# Fitting a nanobody to the helical surface of RelE

A binder at this site on the translation repressor RelE, from Gallibacterium anatis, faces two kinds of chemistry. A largely helical surface presents aromatic and aliphatic side chains right beside lysine and aspartate, so a nanobody must cover the oily groups without stranding the charged ones.

Target sequence: MAKFNLNAKNSFKRDAKKNLDLFFTAEWLEVINCLVNRISMPDKYCDHQLKGKLKVFRKCHVRPDLLLVYSVNEKLKQIELIRLASHSDLF

Starting nanobody: EVQLVESGGGLVQTGDSLRLSCAASGSLSSDYWMAWFRQAPGKQRELVARVDDDGDTKYADFAKVRFTISRDTAKQTVYLQMSSLRPEDTAVYYCAVVDNFIVYWGQGTQVTVSS

Predicted structure:
Amino acid sequence: MAKFNLNAKNSFKRDAKKNLDLFFTAEWLEVINCLVNRISMPDKYCDHQLKGKLKVFRKCHVRPDLLLVYSVNEKLKQIELIRLASHSDLF
Amino acid sequence: EVQLVESGGGLVQTGDSLRLSCAASGSLSSDYWMAWFRQAPGKQRELVARVDDDGDTKYADFAKVRFTISRDTAKQTVYLQMSSLRPEDTAVYYCAVVDNFIVYWGQGTQVTVSS
Repeated sequence: MAKFNLNAKNSFKRDAKKNLDLFFTAEWLEVINCLVNRISMPDKYCDHQLKGKLKVFRKCHVRPDLLLVYSVNEKLKQIELIRLASHSDLF
Repeated sequence: EVQLVESGGGLVQTGDSLRLSCAASGSLSSDYWMAWFRQAPGKQRELVARVDDDGDTKYADFAKVRFTISRDTAKQTVYLQMSSLRPEDTAVYYCAVVDNFIVYWGQGTQVTVSS
């Protein structure tokens, strides 16, 4: 079973520094495990594709108030982490 | 693969100091973060302190006065200086590293503070 690699955009790295405690949580480990192994996330994370011009991106709720925006490159076997922020910060 | 080795734990008396060390082996990126957690019997694992890749620190409220986290980036090592130890500090202390947004845990080192 091929694992996908994680890459992060600078926007995600900046967001991550505001949310460092997240990366030690079971929720984050579960989300990342699903992403790198290409497993469907449990429903509580509300993972779905964005619409329109953003349809190459997906988002999920790693916490009710904290959204992960990411994309999947199947050819390169890469998960690209884009943003980690509240709904209001993304908007 | 990243491996973490904690050391410095042991049995001490109330009021004593201890310095915990944790060395990470293997290749880490330039942007890894390190932390100390602790878990007392029957309790949930809790953050003690963490230090990010820029050297910025955060402490749990119980640790702000008595504990100091530091890191040696050349040795990929994080330290926890604990002073004025109390029996309620008795726990297994775990080192953690987040590298490329993936967490690695050490096996823990026991700290026991007798009255």

Numbering is sequential along each chain and follows no antibody scheme. Initially, the binder's CDR3 loop lies against target L6, A8, F12, F23 and F24, while W33 in CDR1 covers target L20 and F23. CDR2 forms salt bridges with target K17 and D21.

All structures and binding changes here are computed, not measured. Each design is built from, and compared with, the current lead: the best sequence so far.

## Design 1: S29F

S29F is predicted to be strongly favorable for binding and becomes the current lead. Neither serine nor phenylalanine at this CDR1 position makes steady contact with the target. Binder D52 gains a salt bridge to target K17, so the effect may be indirect, but local contacts do not explain it.

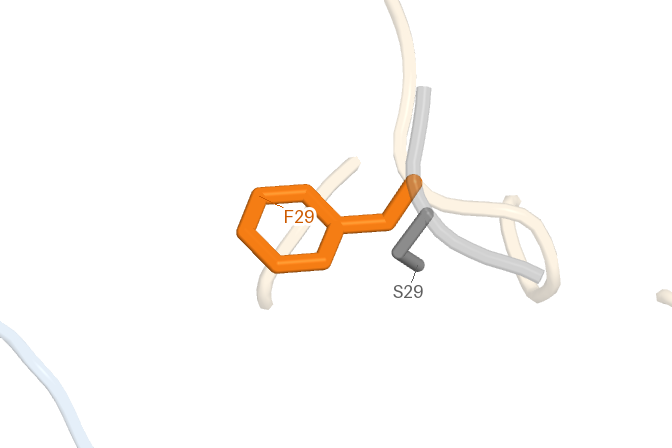
S29F, with no target residue near enough to draw; close-ups show old side chains in gray, new ones in orange and target residues in blue. Here and below, any dashes link polar atoms that lie close in one sampled model; the text counts only contacts that most of the models share.

## Design 2: R50Y

Carrying R50Y, the binder forms a much weaker modelled interaction than the current lead. Tyrosine in CDR2 still rests on target L20 but cannot replace arginine's salt bridge to target D21, and binder K58 loses its bridge too. New contacts elsewhere apparently cannot compensate, so R50 stays.

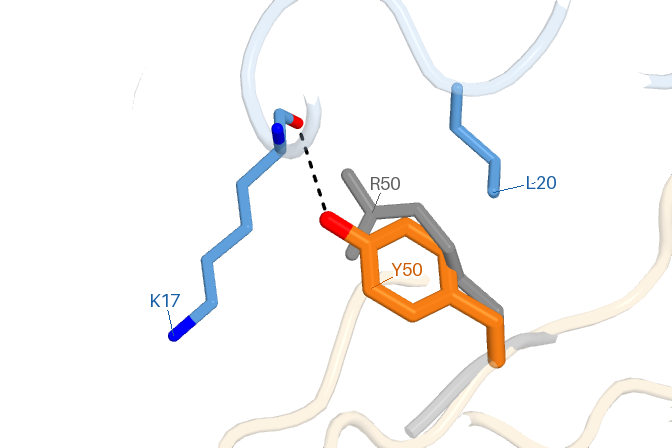
R50Y beside target K17 and L20, with the old binder overlaid on the new pose.

## Design 3: A96L+V98F

With A96L+V98F, predicted affinity falls sharply, and both substitutions are dropped. In CDR3, A96 contacts target F24, and V98 contacts target F23 and F24. The variant cannot be placed reliably on the target. Larger side chains may crowd these rings, though the two effects cannot be separated.

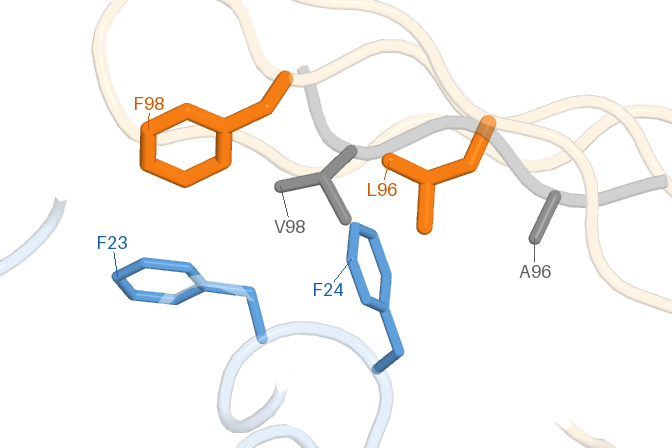
A96L+V98F beside target F23 and F24.

## Design 4: K58P

Expected affinity after K58P stands far below that of the current lead, which keeps its lysine. This CDR2 residue forms a salt bridge with target D21. Proline removes the charge and restricts the backbone; either could matter, but the variant's binding position is uncertain.

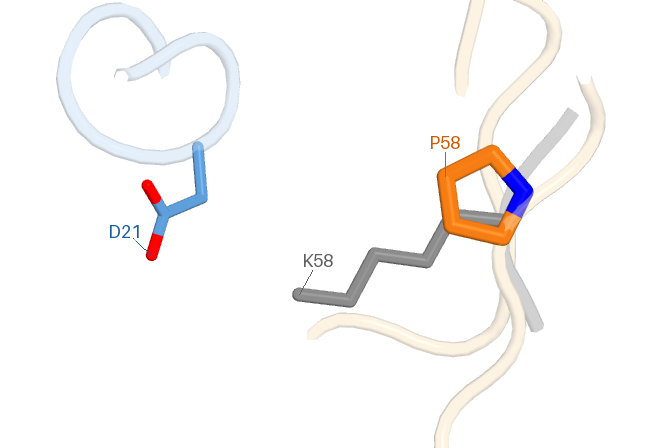
K58P beside target D21.

## Design 5: N100S

The modelled interface after N100S is plausibly much less stable, so N100 remains. This CDR3 asparagine only grazes target L6, yet the serine variant has no dependable bound arrangement. So light a contact does not account for the loss.

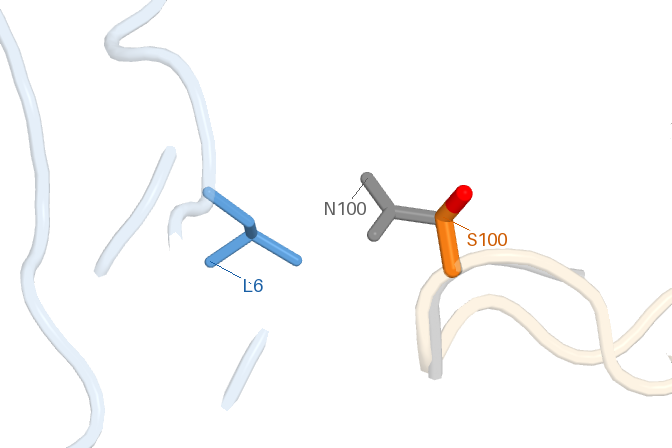
N100S near target L6, with the variant overlaid on the earlier design's pose.

## Design 6: D52H

D52H is computed to be very unfavorable for binding and is discarded. Histidine preserves this CDR2 position's contact with target L20 but loses the salt bridge to target K17, as does neighboring binder D53. A mostly neutral ring probably suits the lysine less well than a carboxylate does.

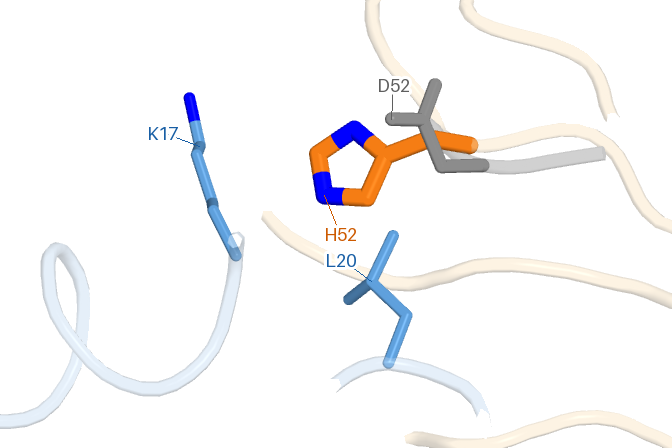
D52H beside target K17 and L20.

## Design 7: R50T

With R50T, the binder is predicted to hold the target far more weakly than the current lead does. Short, neutral threonine gives up target L20 and D21 and merely brushes target F24. Binder D52 and K58 also lose their salt bridges, suggesting that arginine's reach and charge organize the surrounding contacts. R50 is retained.

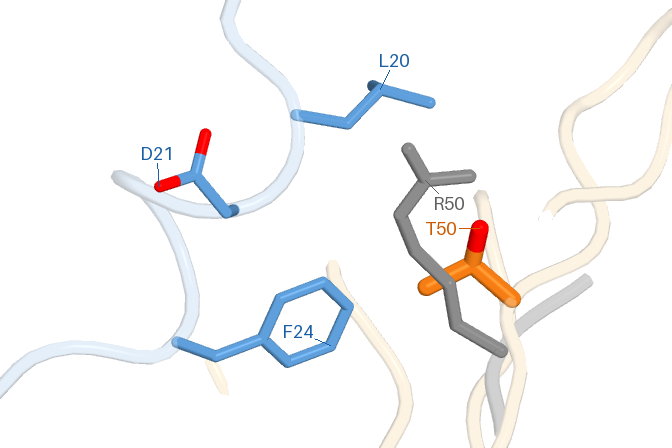
R50T beside target L20, D21 and F24.

## Design 8: V98A

V98A greatly decreases computed affinity, leaving the current lead unchanged. Alanine lacks the two methyl groups that valine offers to target F23 and F24. It may underfill that space, although no trustworthy pose is available to show this.

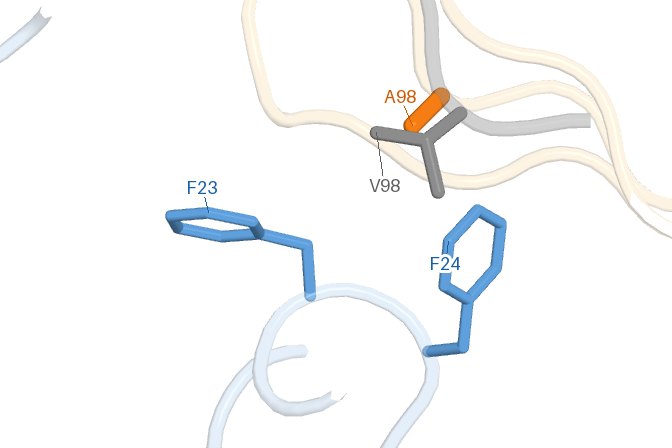
V98A beside target F23 and F24.

## Design 9: V103A

Predicted affinity after V103A lies far below that of the current lead. The CDR3 valine sits against target F24 and L29, whereas alanine only skims target F23. Lost hydrophobic burial is the likely cost, and valine stays.

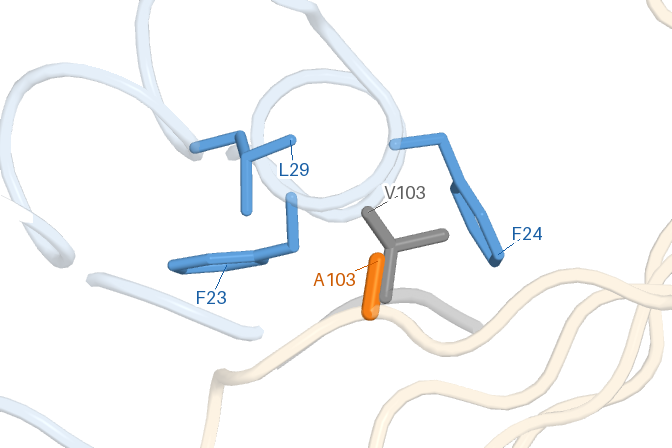
V103A beside target F23, F24 and L29.

## Design 10: W33L

After W33L, the modelled interface is plausibly more stable, and this design becomes the current lead. Tryptophan covers target L20 and F23; leucine covers L20 and F24. Meanwhile, binder Y32 settles against target K17, L20 and F23. The smaller side chain seems to make room for its aromatic neighbor, letting both CDR1 residues share the surface.

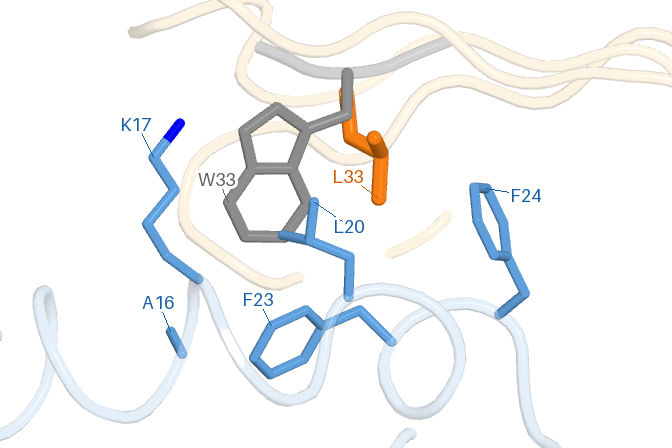
W33L among target A16, K17, L20, F23 and F24.

## Design 11: N100F+F101M

N100F+F101M is predicted to be highly unfavorable for binding and is not kept. Binder N100 hardly reaches target L6, but F101 nestles against target A8, F12 and F23 and makes a backbone hydrogen bond to target W28. The variant's placement is unresolved. Losing the ring at 101 could be responsible, as could adding bulk at 100.

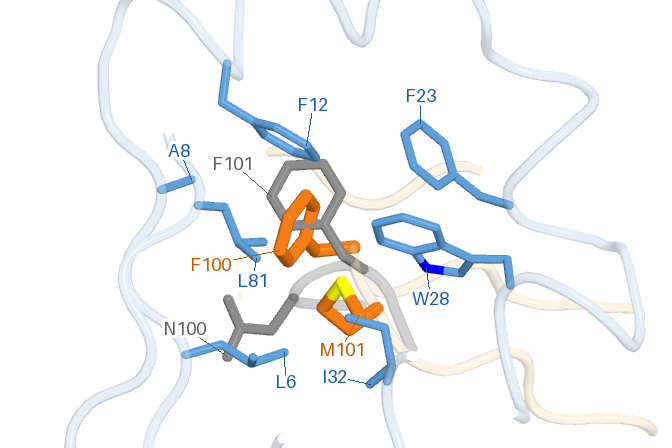
N100F+F101M overlaid on the earlier design's pose, with target residues including L6, A8, F12, F23 and W28.

## Design 12: D31Q+F101Y

Carrying D31Q+F101Y, the binder forms a stronger predicted interaction, and both substitutions enter the current lead. Position 31 in CDR1 has no persistent target contact before or after. Y101 keeps phenylalanine's contacts and backbone hydrogen bond while adding packing against target W28. That extra aromatic contact may help, but neither substitution is tested alone.

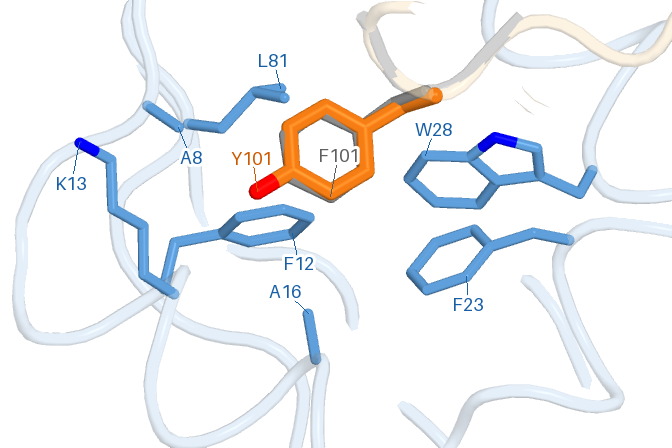
F101Y among target residues including A8, F12, F23 and W28.

## Design 13: I102P

With I102P, expected affinity drops steeply, so isoleucine remains. Faint contacts with target L29 and I32 give way to proline packing against target L6. This exchange hardly explains the result; proline may instead strain the CDR3 backbone next to Y101.

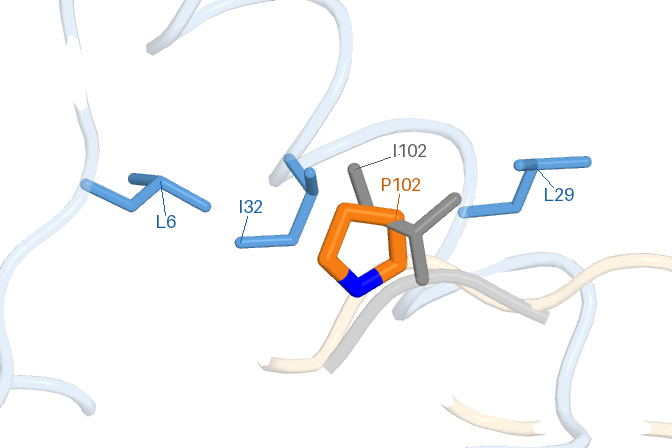
I102P beside target L6, L29 and I32.

## Design 14: D52N

Computed affinity after D52N stands below that of the current lead, and D52 is kept. Asparagine is similar in size but uncharged: it loses the bridge to target K17 and scarcely meets target L20. Binder Y32 also loses its packing. As with histidine, the missing charge is a likely cause.

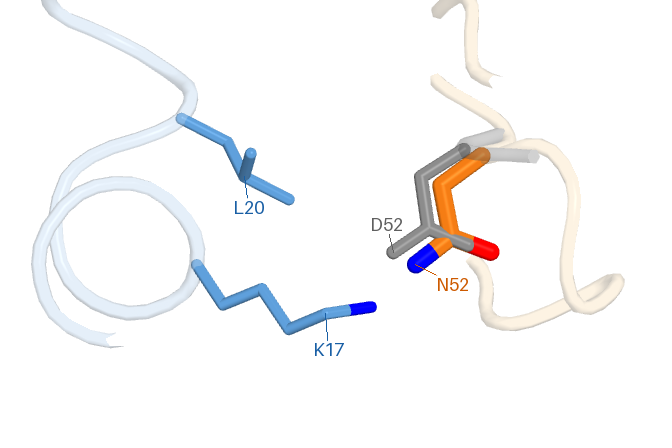
D52N beside target K17 and L20.

## Design 15: V98T

The predicted interface after V98T is plausibly far less stable, so valine stays. Threonine still contacts target F23 and F24, but replaces a methyl with a hydroxyl that is probably costly to bury. Binder Y32 loses its packing, and new contacts from binder N100 and Y101 do not appear to compensate.

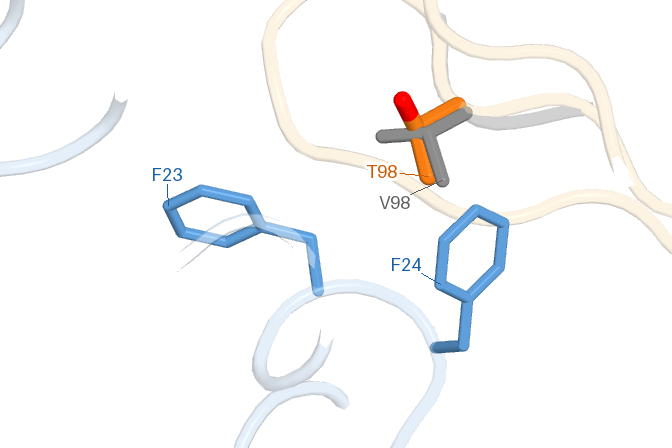
V98T beside target F23 and F24.

## Design 16: R50K+D52G

R50K+D52G is modelled as unfavorable for binding and is set aside. Lysine retains the bridge to target D21 but not arginine's packing against target L20 and F24. Glycine gives up target K17 and L20, and binder K58 loses its bridge. Either substitution, or both, could cause the decline.

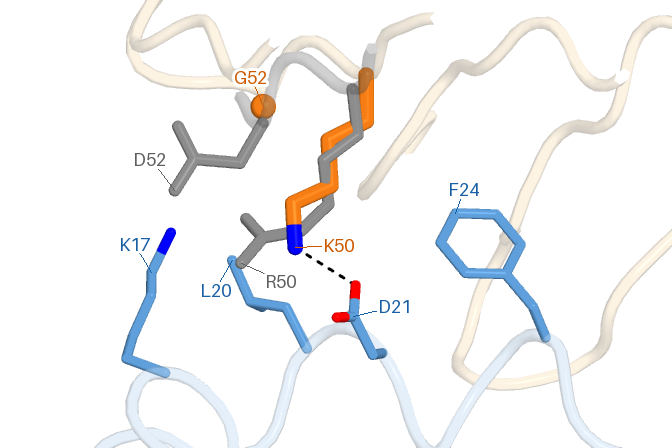
R50K+D52G beside target K17, L20, D21 and F24.

## What this target wants from a binder

The best design overall is design 12, carrying S29F+D31Q+W33L+F101Y. Its interface is confidently modelled, and its predicted binding is far better than that of the starting nanobody.

Final sequence: EVQLVESGGGLVQTGDSLRLSCAASGSLFSQYLMAWFRQAPGKQRELVARVDDDGDTKYADFAKVRFTISRDTAKQTVYLQMSSLRPEDTAVYYCAVVDNYIVYWGQGTQVTVSS

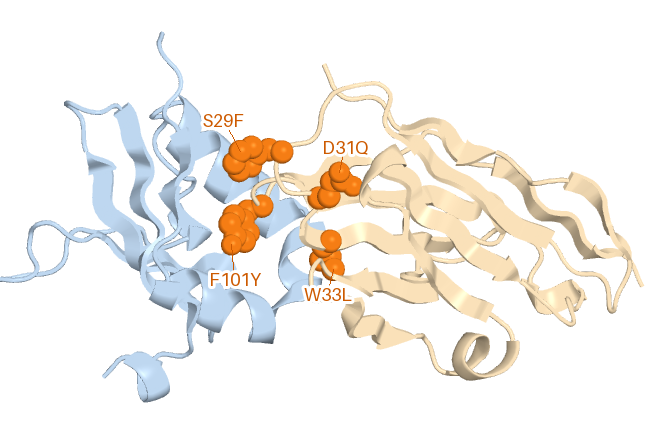
The whole final complex, with the target in pale blue, the binder in pale orange and the S29F+D31Q+W33L+F101Y side chains as orange spheres.

The predictions favor closely fitted nonpolar cover for target F23 and F24. Binder V98 meets both rings, while L33, A35, F37, A96 and V103 surround target F24. Leucine at binder position 33 appears to let Y32 join in. An aromatic ring at binder position 101 seems to suit target A8, F12, F23 and W28, with tyrosine favored in company with Q31. Binder F29 is also favored, despite having no steady target contact.

At the charged edge, the predictions favor binder D52, alongside D53 and D54, facing target K17, and long, positive R50 and K58 facing target D21. They argue against removing charge at binder positions 50, 52 or 58, shrinking V98 or V103, making 98 polar, or enlarging 96 and 98 together. They also disfavor serine at 100, the N100F+F101M pair, and proline at 58 or 102.